Q: An arginine on a helix stands out in a site otherwise made of strands and loops, on a DUF4352 domain-containing protein from Streptosporangiaceae. This target's sequence is: MSRLAASAGTALLLAATLGACSGGAADPEPTATPTPLYDLAPRHVRDFEVPVTAAPVTVGKLKITAIGLRTGFCCVVGTHAEWPAKGQYVFVRVQLHNTDRDRQKFEGLEQLLITQDGRSHKVDITAMNIRRQDYRLTLGAGNILETDLIYDVPKDAKVKAIRFTAKVTTAIGGINVETQQKEVPLPPTSR

The 65-residue minibinder starts as: MEIFVNIYEEGKLFQQILDEKEYKELKKQLEKNEDYKPFILEKELGKYKDNPMLFVDIKLEKKKK

A model of the two together, with the target as the first chain:
């Protein structure tokens, strides 16, 4: 008889309230998204981030949410090293949710930061490695992963959007591959 | 401090980047759960130039009933 288990019912209560609107039906319900056993306050941006308020997008089988934006970093600092930008570092914090039953890949080099001058930029692999953020991720069924995408752009560049790209197999055996893209607007960063 | 947490729940992975307040609250919620027991491993604390980064794995195992 654990008295602490009664307090953990707070997380279960929140999960139960999410399901209470359905009336507890026994019918098959597509529950592709696992409900965590815990509840945190609404996702906070870090002190140095501007919140991204654009709606999540679906690209291929991934639901992608841009959470926070930070611009103007001179340097990334990791666990063992510091690395200077050529211009400035831009961080886009994202959540990735694999809504499919199959593994899905997220190729960070295909996710382009679009600056207001119309140019596109790939992630900075060195900066991401120093921050221990993988630019290639494999997501199992229902996985939800959060990571920072890090870009090195000119000092005077202003961000406009991030363009997410995924490949979707449209036939059994992977014979038919389609590229899907969605642009998500990014907020101004007048800090 | 930035805290990079992997949470393994019945073969599913949840990954979050938390601050200290959020991590403390997460641990409290997981330890109070009636159905699951958390096994928390704080794998690495990097403190380069007073920039602490903590890496944590949490495995949730179902309690025997």
């Amino acid at each position: 008889m654990s008295r602490l288990a009664a307090s953990a019912g707070t997380a279960l209560l929140l999960a139960a309230t999410l399901g209470a609107c359905s009336g507890g039906a026994a019918d098959p319900e597509p529950t592709a998204t696992p409900t965590p056993l815990y509840d945190l306050a609404p996702r906070h941006v870090r002190d140095f981030e501007v919140p991204v308020t654009a709606a999540p997008v679906t690209v291929g089988k991934l639901k992608i949410t841009a959470i926070g934006l930070r611009t103007g970093f001179c340097c990334v600092v990791g666990t063992h090293a510091e690395w200077p930008a050529k211009g400035q570092y831009v961080f886009v914090r994202v959540q990735l949710h694999n809504t499919d039953r199959d593994r899905q890949k997220f190729e960070g080099l295909e996710q382009l930061l679009i600056t207001q001058d119309g140019r596109s930029h790939k992630v900075d692999i060195t900066a991401m490695n120093i921050r221990r953020q993988d630019y290639r991720l494999t997501l199992g069924a229902g996985n939800i992963l959060e990571t920072d995408l890090i870009y090195d752009v000119p000092k005077d560049a202003k961000v406009k959007a991030i363009r997410f790209t995924a490949k979707v197999t449209t036939a059994i055996g992977g014979i038919n591959v389609e590229t899907q893209q969605k642009e998500v607007p990014l907020p101004p960063t007048s800090r | 401090m930035e805290i990079f947490v992997n949470i393994y729940e019945e073969g599913k992975l949840f990954q979050q980047i938390l601050d200290e307040k959020e991590y403390k609250e997460l641990k409290k919620q997981l330890e109070k759960n009636e159905d699951y027991k958390p096994f928390i491993l704080e794998k690495e604390l990097g403190k380069y130039k007073d920039n602490p980064m903590l890496f944590v794995d949490i495995k949730l195992e179902k309690k025997k009933k």

How do they meet?

A: All structures and outcomes here come from computation, not experiment. That arginine, target Arg131, touches binder Glu2 and Met53, while the binder's second strand pairs with target Ile144 and Glu146. Each trial changes the parent, the best binder so far.

Q: Following glutamate 34 to lysine and tyrosine 48 to proline, how does binding compare with the parent's?

A: It is predicted to be far worse. Binder Tyr48 lies across the target's Val77 to Glu82 stretch, whereas proline reaches only Val77, and two nearby salt bridges disappear. Position 34 makes no steady contact, so proline is the likelier cause.

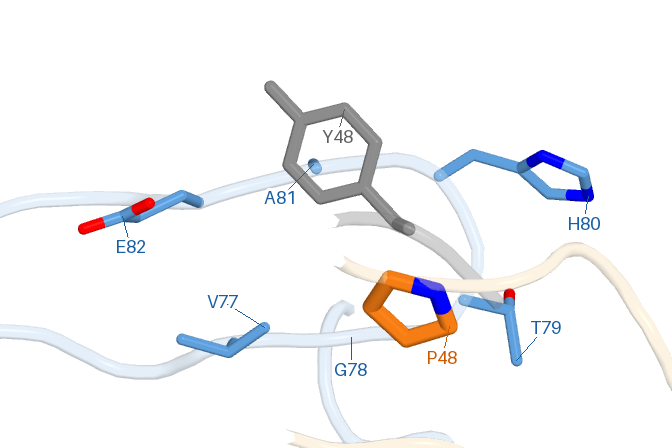
Tyrosine 48 (gray) to proline (orange), beside target Val77 to Glu82 (blue). In every panel, a dashed line is a polar contact in that particular model; some don't hold up in repeat predictions, and the text doesn't count them.

Q: Is the methionine 53 to alanine variant going to bind worse?

A: Yes, far worse in the prediction, with no reliable placement. From the fourth strand, methionine rests against target Gly78, Thr79 and Arg131; alanine is presumably too short to fill that space.

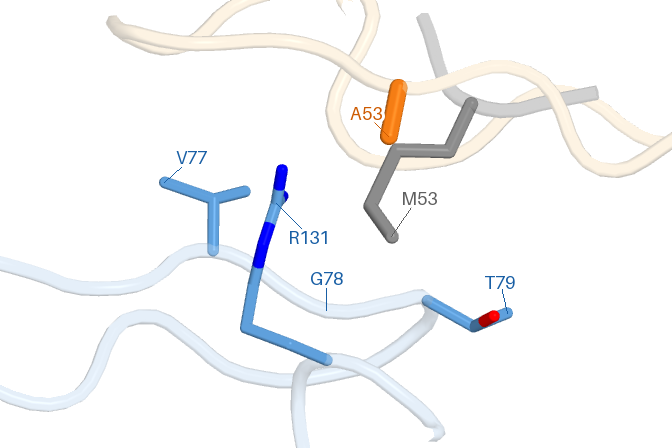
Methionine 53 to alanine, beside target Gly78, Thr79 and Arg131.

Q: Is the glutamine 15 to arginine variant worse at binding?

A: No, it is predicted to be better, and becomes the parent. Arginine keeps the second strand's backbone pairing and adds a salt bridge to target Asp134, the likely source of the gain.

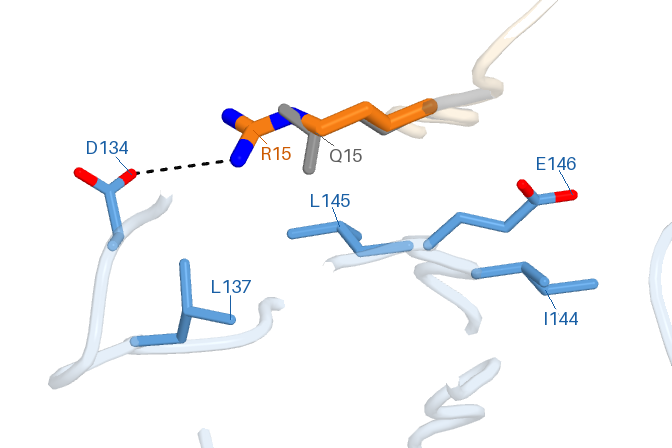
Glutamine 15 to arginine, beside target Asp134 and Leu145.

Q: Could isoleucine 17 to threonine give a tighter hold?

A: No, the modelled hold is looser. Both residues make a backbone hydrogen bond to target Glu146, so the contacts leave this unexplained.

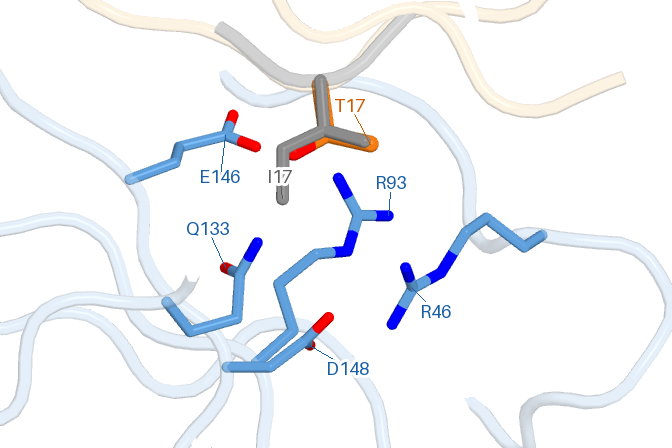
Isoleucine 17 to threonine, beside target Arg93 and Glu146.

Q: After glutamate 9 to aspartate and arginine 15 to isoleucine, how does binding compare?

A: It is predicted to be comparable, so the parent stays. The bridge to target Asp134 goes, while binder residue 9 trades target Leu37 for a hydrogen bond to Tyr38. That and other new contacts may compensate.

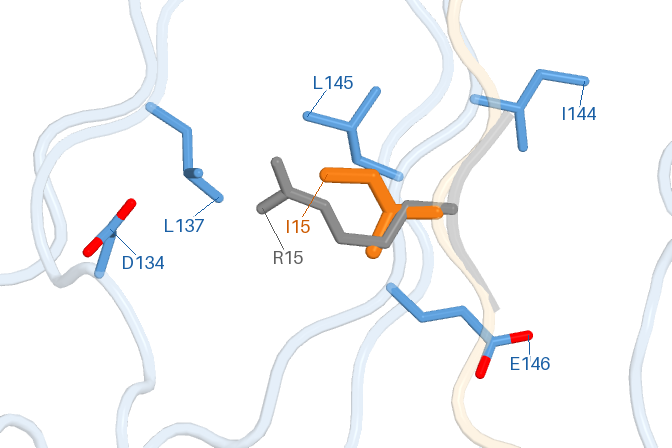
Arginine 15 to isoleucine, beside target Asp134 and Leu145.

Q: Are phenylalanine 4 to tyrosine and glutamate 9 to leucine going to weaken binding?

A: Yes, predicted binding is worse. On the first strand, tyrosine keeps target Gln133 and adds a hydrogen bond to Arg131, but leucine only grazes target Leu37, where glutamate packed. Neither change can be blamed alone.

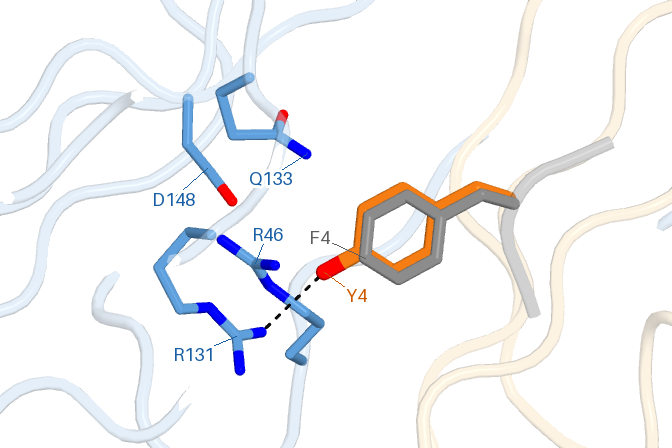
Phenylalanine 4 to tyrosine, beside target Arg131 and Gln133.

Q: Is the glutamate 9 to valine variant worse than the parent?

A: Yes, its computed binding is far worse, and no dependable arrangement emerges. Glutamate's contact with target Leu37 hardly explains so large a drop.

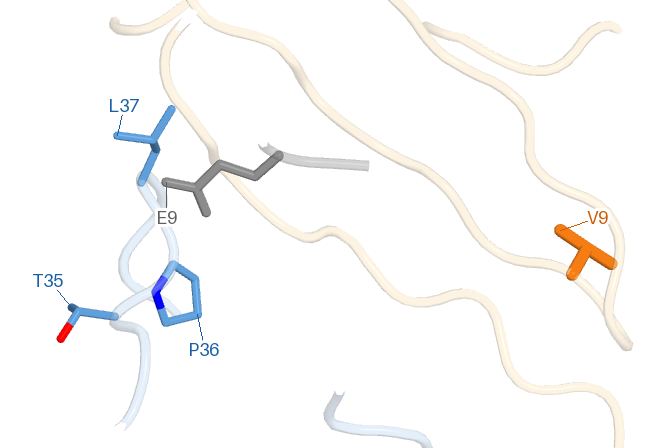
Glutamate 9 to valine, overlaid on the parent's pose near target Pro36 and Leu37.

Q: Could glutamate 22 to tyrosine with glycine 46 to threonine tighten the hold?

A: Yes, a tighter hold is predicted, and both carry forward. Tyrosine, on the helix, settles against target His44, and threonine, on the third strand, against target Thr79. The old residues only brushed these partners, so fuller packing probably helps.

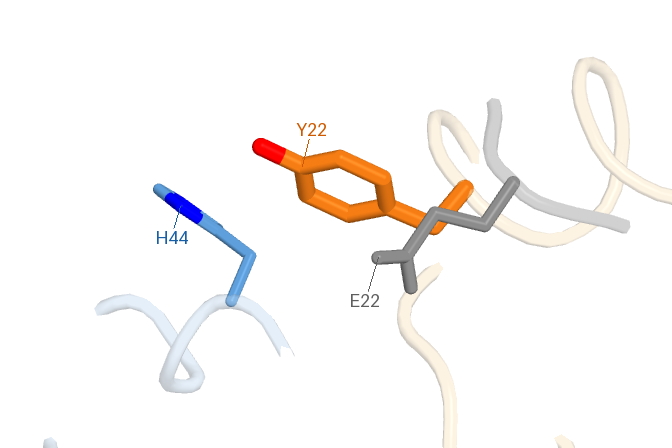
Glutamate 22 to tyrosine, beside target His44.

Q: Following leucine 26 to asparagine and leucine 60 to asparagine, how does the binder fare?

A: Far worse in predicted binding, with no trustworthy placement. Binder Leu60 touched target Leu37, while binder Leu26 had no steady partner. Polar replacements may spoil both that contact and the binder's own core.

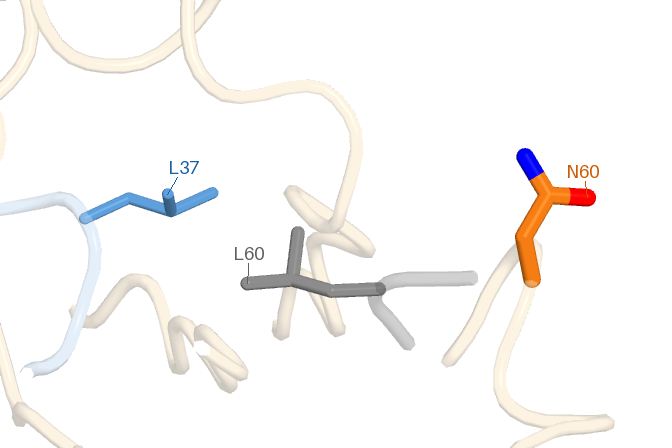
Leucine 60 to asparagine, overlaid on the parent's pose near target Leu37.

Q: With lysine 12 to leucine and isoleucine 17 to phenylalanine, is it going to bind worse?

A: Yes, far worse by prediction. The new leucine meets target Leu145 as binder Leu13 loses it. Phenylalanine gains target Gln133 and Asp148 but gives up Arg46. The pair may unsettle the second strand's fit.

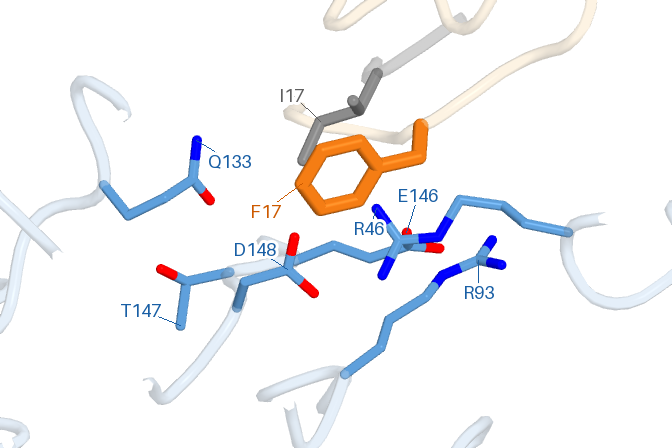
Isoleucine 17 to phenylalanine, beside target Arg46, Gln133 and Asp148.

Q: Is binding worse with leucine 13 to methionine and glutamate 44 to proline?

A: Yes, it is modelled as worse. Methionine preserves leucine's contacts with target Asn143 to Leu145. Proline removes the salt bridge to target Arg132 and suits strands poorly, making it the likelier cause.

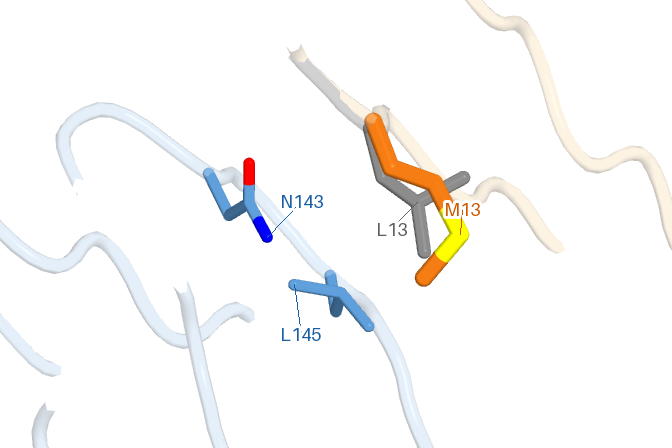
Leucine 13 to methionine, beside target Asn143 and Leu145.

Q: Could threonine 46 to glycine with methionine 53 to tyrosine strengthen the hold?

A: No, a looser hold is expected. Tyrosine adds hydrogen bonds to target Val77 and Arg131, but glycine scarcely reaches target Thr79, and binder Glu44 loses its bridge. Those losses may outweigh the gains.

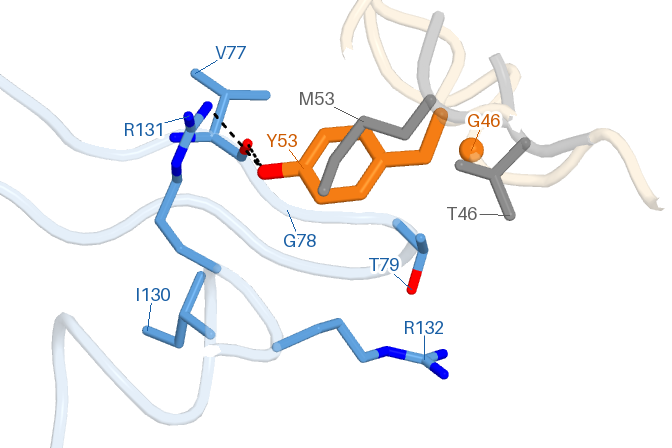
Methionine 53 to tyrosine and threonine 46 to glycine, beside target Thr79 and Arg131.

Q: After asparagine 33 to aspartate and glutamate 44 to alanine, how does binding compare?

A: It is predicted to be far worse. Aspartate, in a loop, leaves target Leu37, alanine cannot pair with target Arg132, and the binder shifts. Either change could contribute.

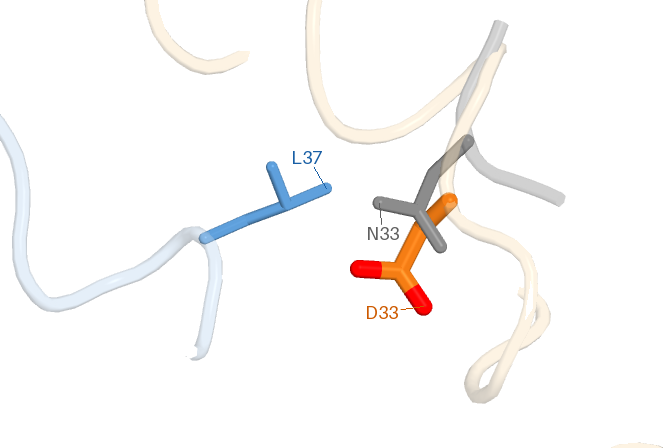
Asparagine 33 to aspartate, beside target Leu37.

Q: Are lysine 12 to arginine and tyrosine 48 to phenylalanine going to make binding worse?

A: No, predicted binding is about equal, and neither is kept. Position 12 stays peripheral, while phenylalanine covers the same target patch as tyrosine, plus Glu82. The ring seems to matter more than the hydroxyl.

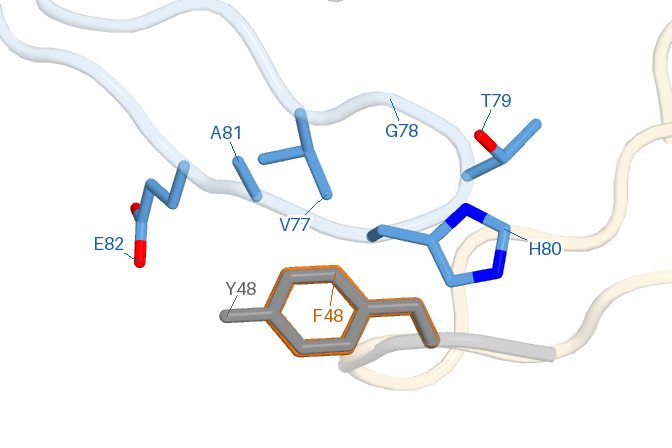
Tyrosine 48 to phenylalanine, beside target Val77 to Glu82.

Q: Is the variant with glutamate 9 to methionine and asparagine 51 to isoleucine worse?

A: No, it is computed to be equivalent, and the parent stays. Methionine gains target Tyr38, while isoleucine still touches target Val77 but loses asparagine's hydrogen bond to it. The effects may cancel.

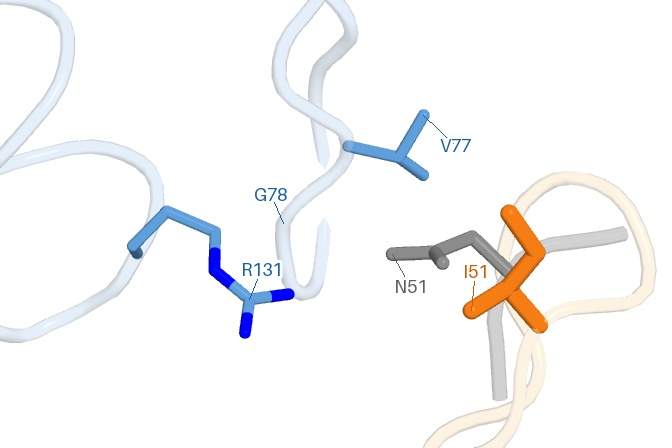
Asparagine 51 to isoleucine, beside target Val77 and Gly78.

Q: Could arginine 15 to tyrosine with phenylalanine 55 to tyrosine give a tighter hold?

A: No, the predicted hold is far looser. The binder shifts, losing its bridges to target Asp134 and Arg132. Binder Phe55 sat against target Thr79 and Arg132, whereas its more polar replacement only skims the arginine.

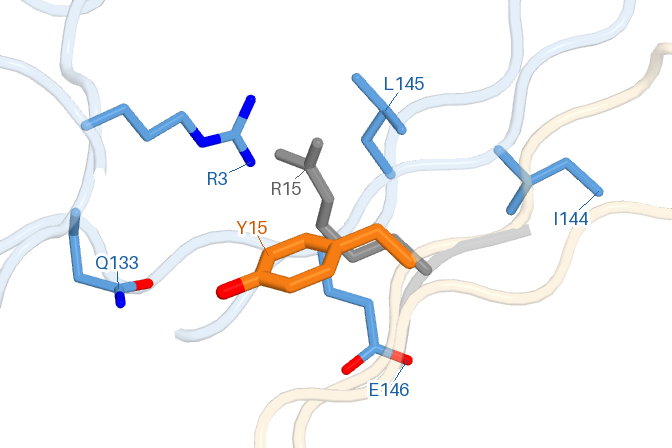
Arginine 15 to tyrosine, with the parent overlaid on the new pose near target Leu145 and Glu146.

Q: Following methionine 53 to glutamine and phenylalanine 55 to proline, how does binding compare?

A: It is modelled as far worse. Both fourth-strand positions lose target Thr79; glutamine only brushes target Arg131 and Arg132, and proline makes no lasting contact. Lost hydrophobic packing is a plausible cause.

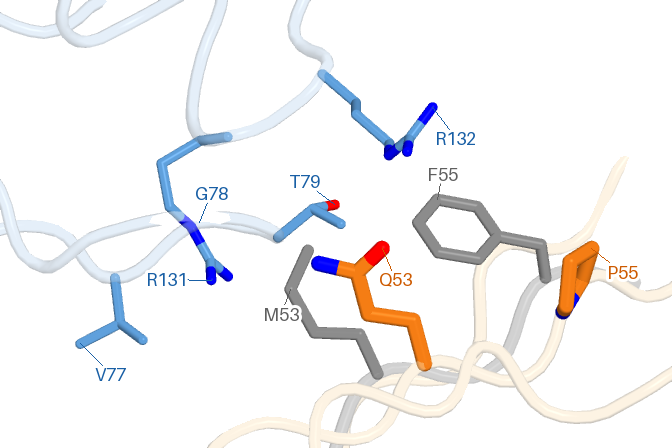
Methionine 53 to glutamine and phenylalanine 55 to proline, beside target Thr79, Arg131 and Arg132.

Q: With arginine 15 to glutamine and phenylalanine 55 to leucine, is it going to bind worse?

A: Yes, far worse in the prediction. Glutamine forfeits target Asp134, the smaller leucine loses target Thr79, and binder Glu44's bridge breaks again. Arginine has already outperformed glutamine on its own, but leucine's share is uncertain.

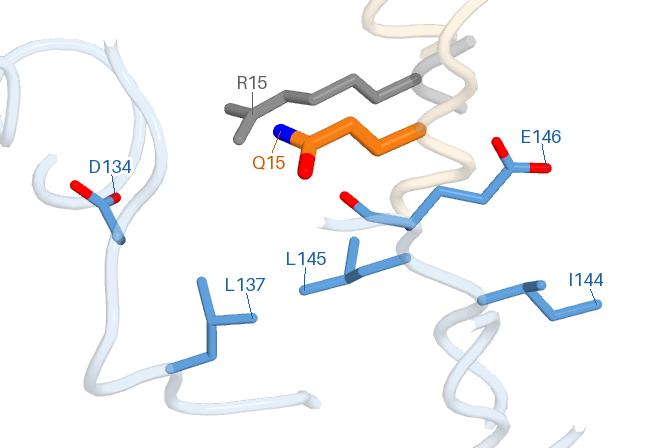
Arginine 15 to glutamine, beside target Asp134 and Leu145.

Q: Which design comes out best?

A: The one with glutamine 15 to arginine, glutamate 22 to tyrosine and glycine 46 to threonine. It is predicted to bind far better than the start, with a confidently modelled interface: MEIFVNIYEEGKLFRQILDEKYYKELKKQLEKNEDYKPFILEKELTKYKDNPMLFVDIKLEKKKK

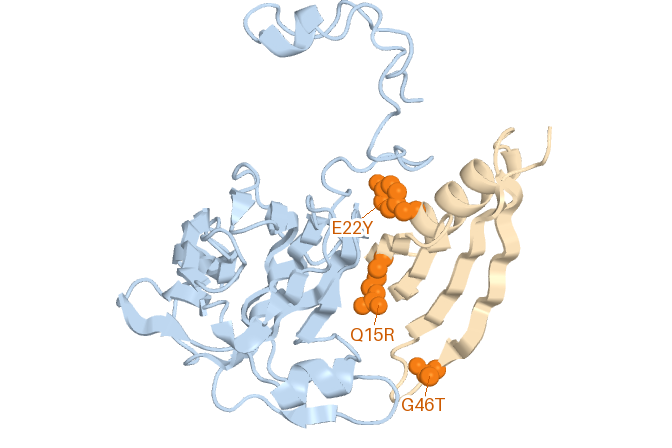
The final complex, target pale blue and binder pale orange, with changed side chains as orange spheres.

Q: What does this target want from a binder?

A: The predictions favor a strand paired with target Ile144 and Glu146, with binder Arg15 reaching target Asp134 and isoleucine at position 17. Around target Thr79 they favor an aromatic ring at binder position 48, methionine at 53 and phenylalanine at 55, with Glu44 bridging to target Arg132. Binder Tyr22 and Thr46 help as a pair.

They disfavor alanine at 53, threonine at 17 and valine at 9. On the less direct evidence of paired changes, they also disfavor prolines at the interface, polar replacements for binder Leu26 and Leu60, and giving up Glu44 or Phe55.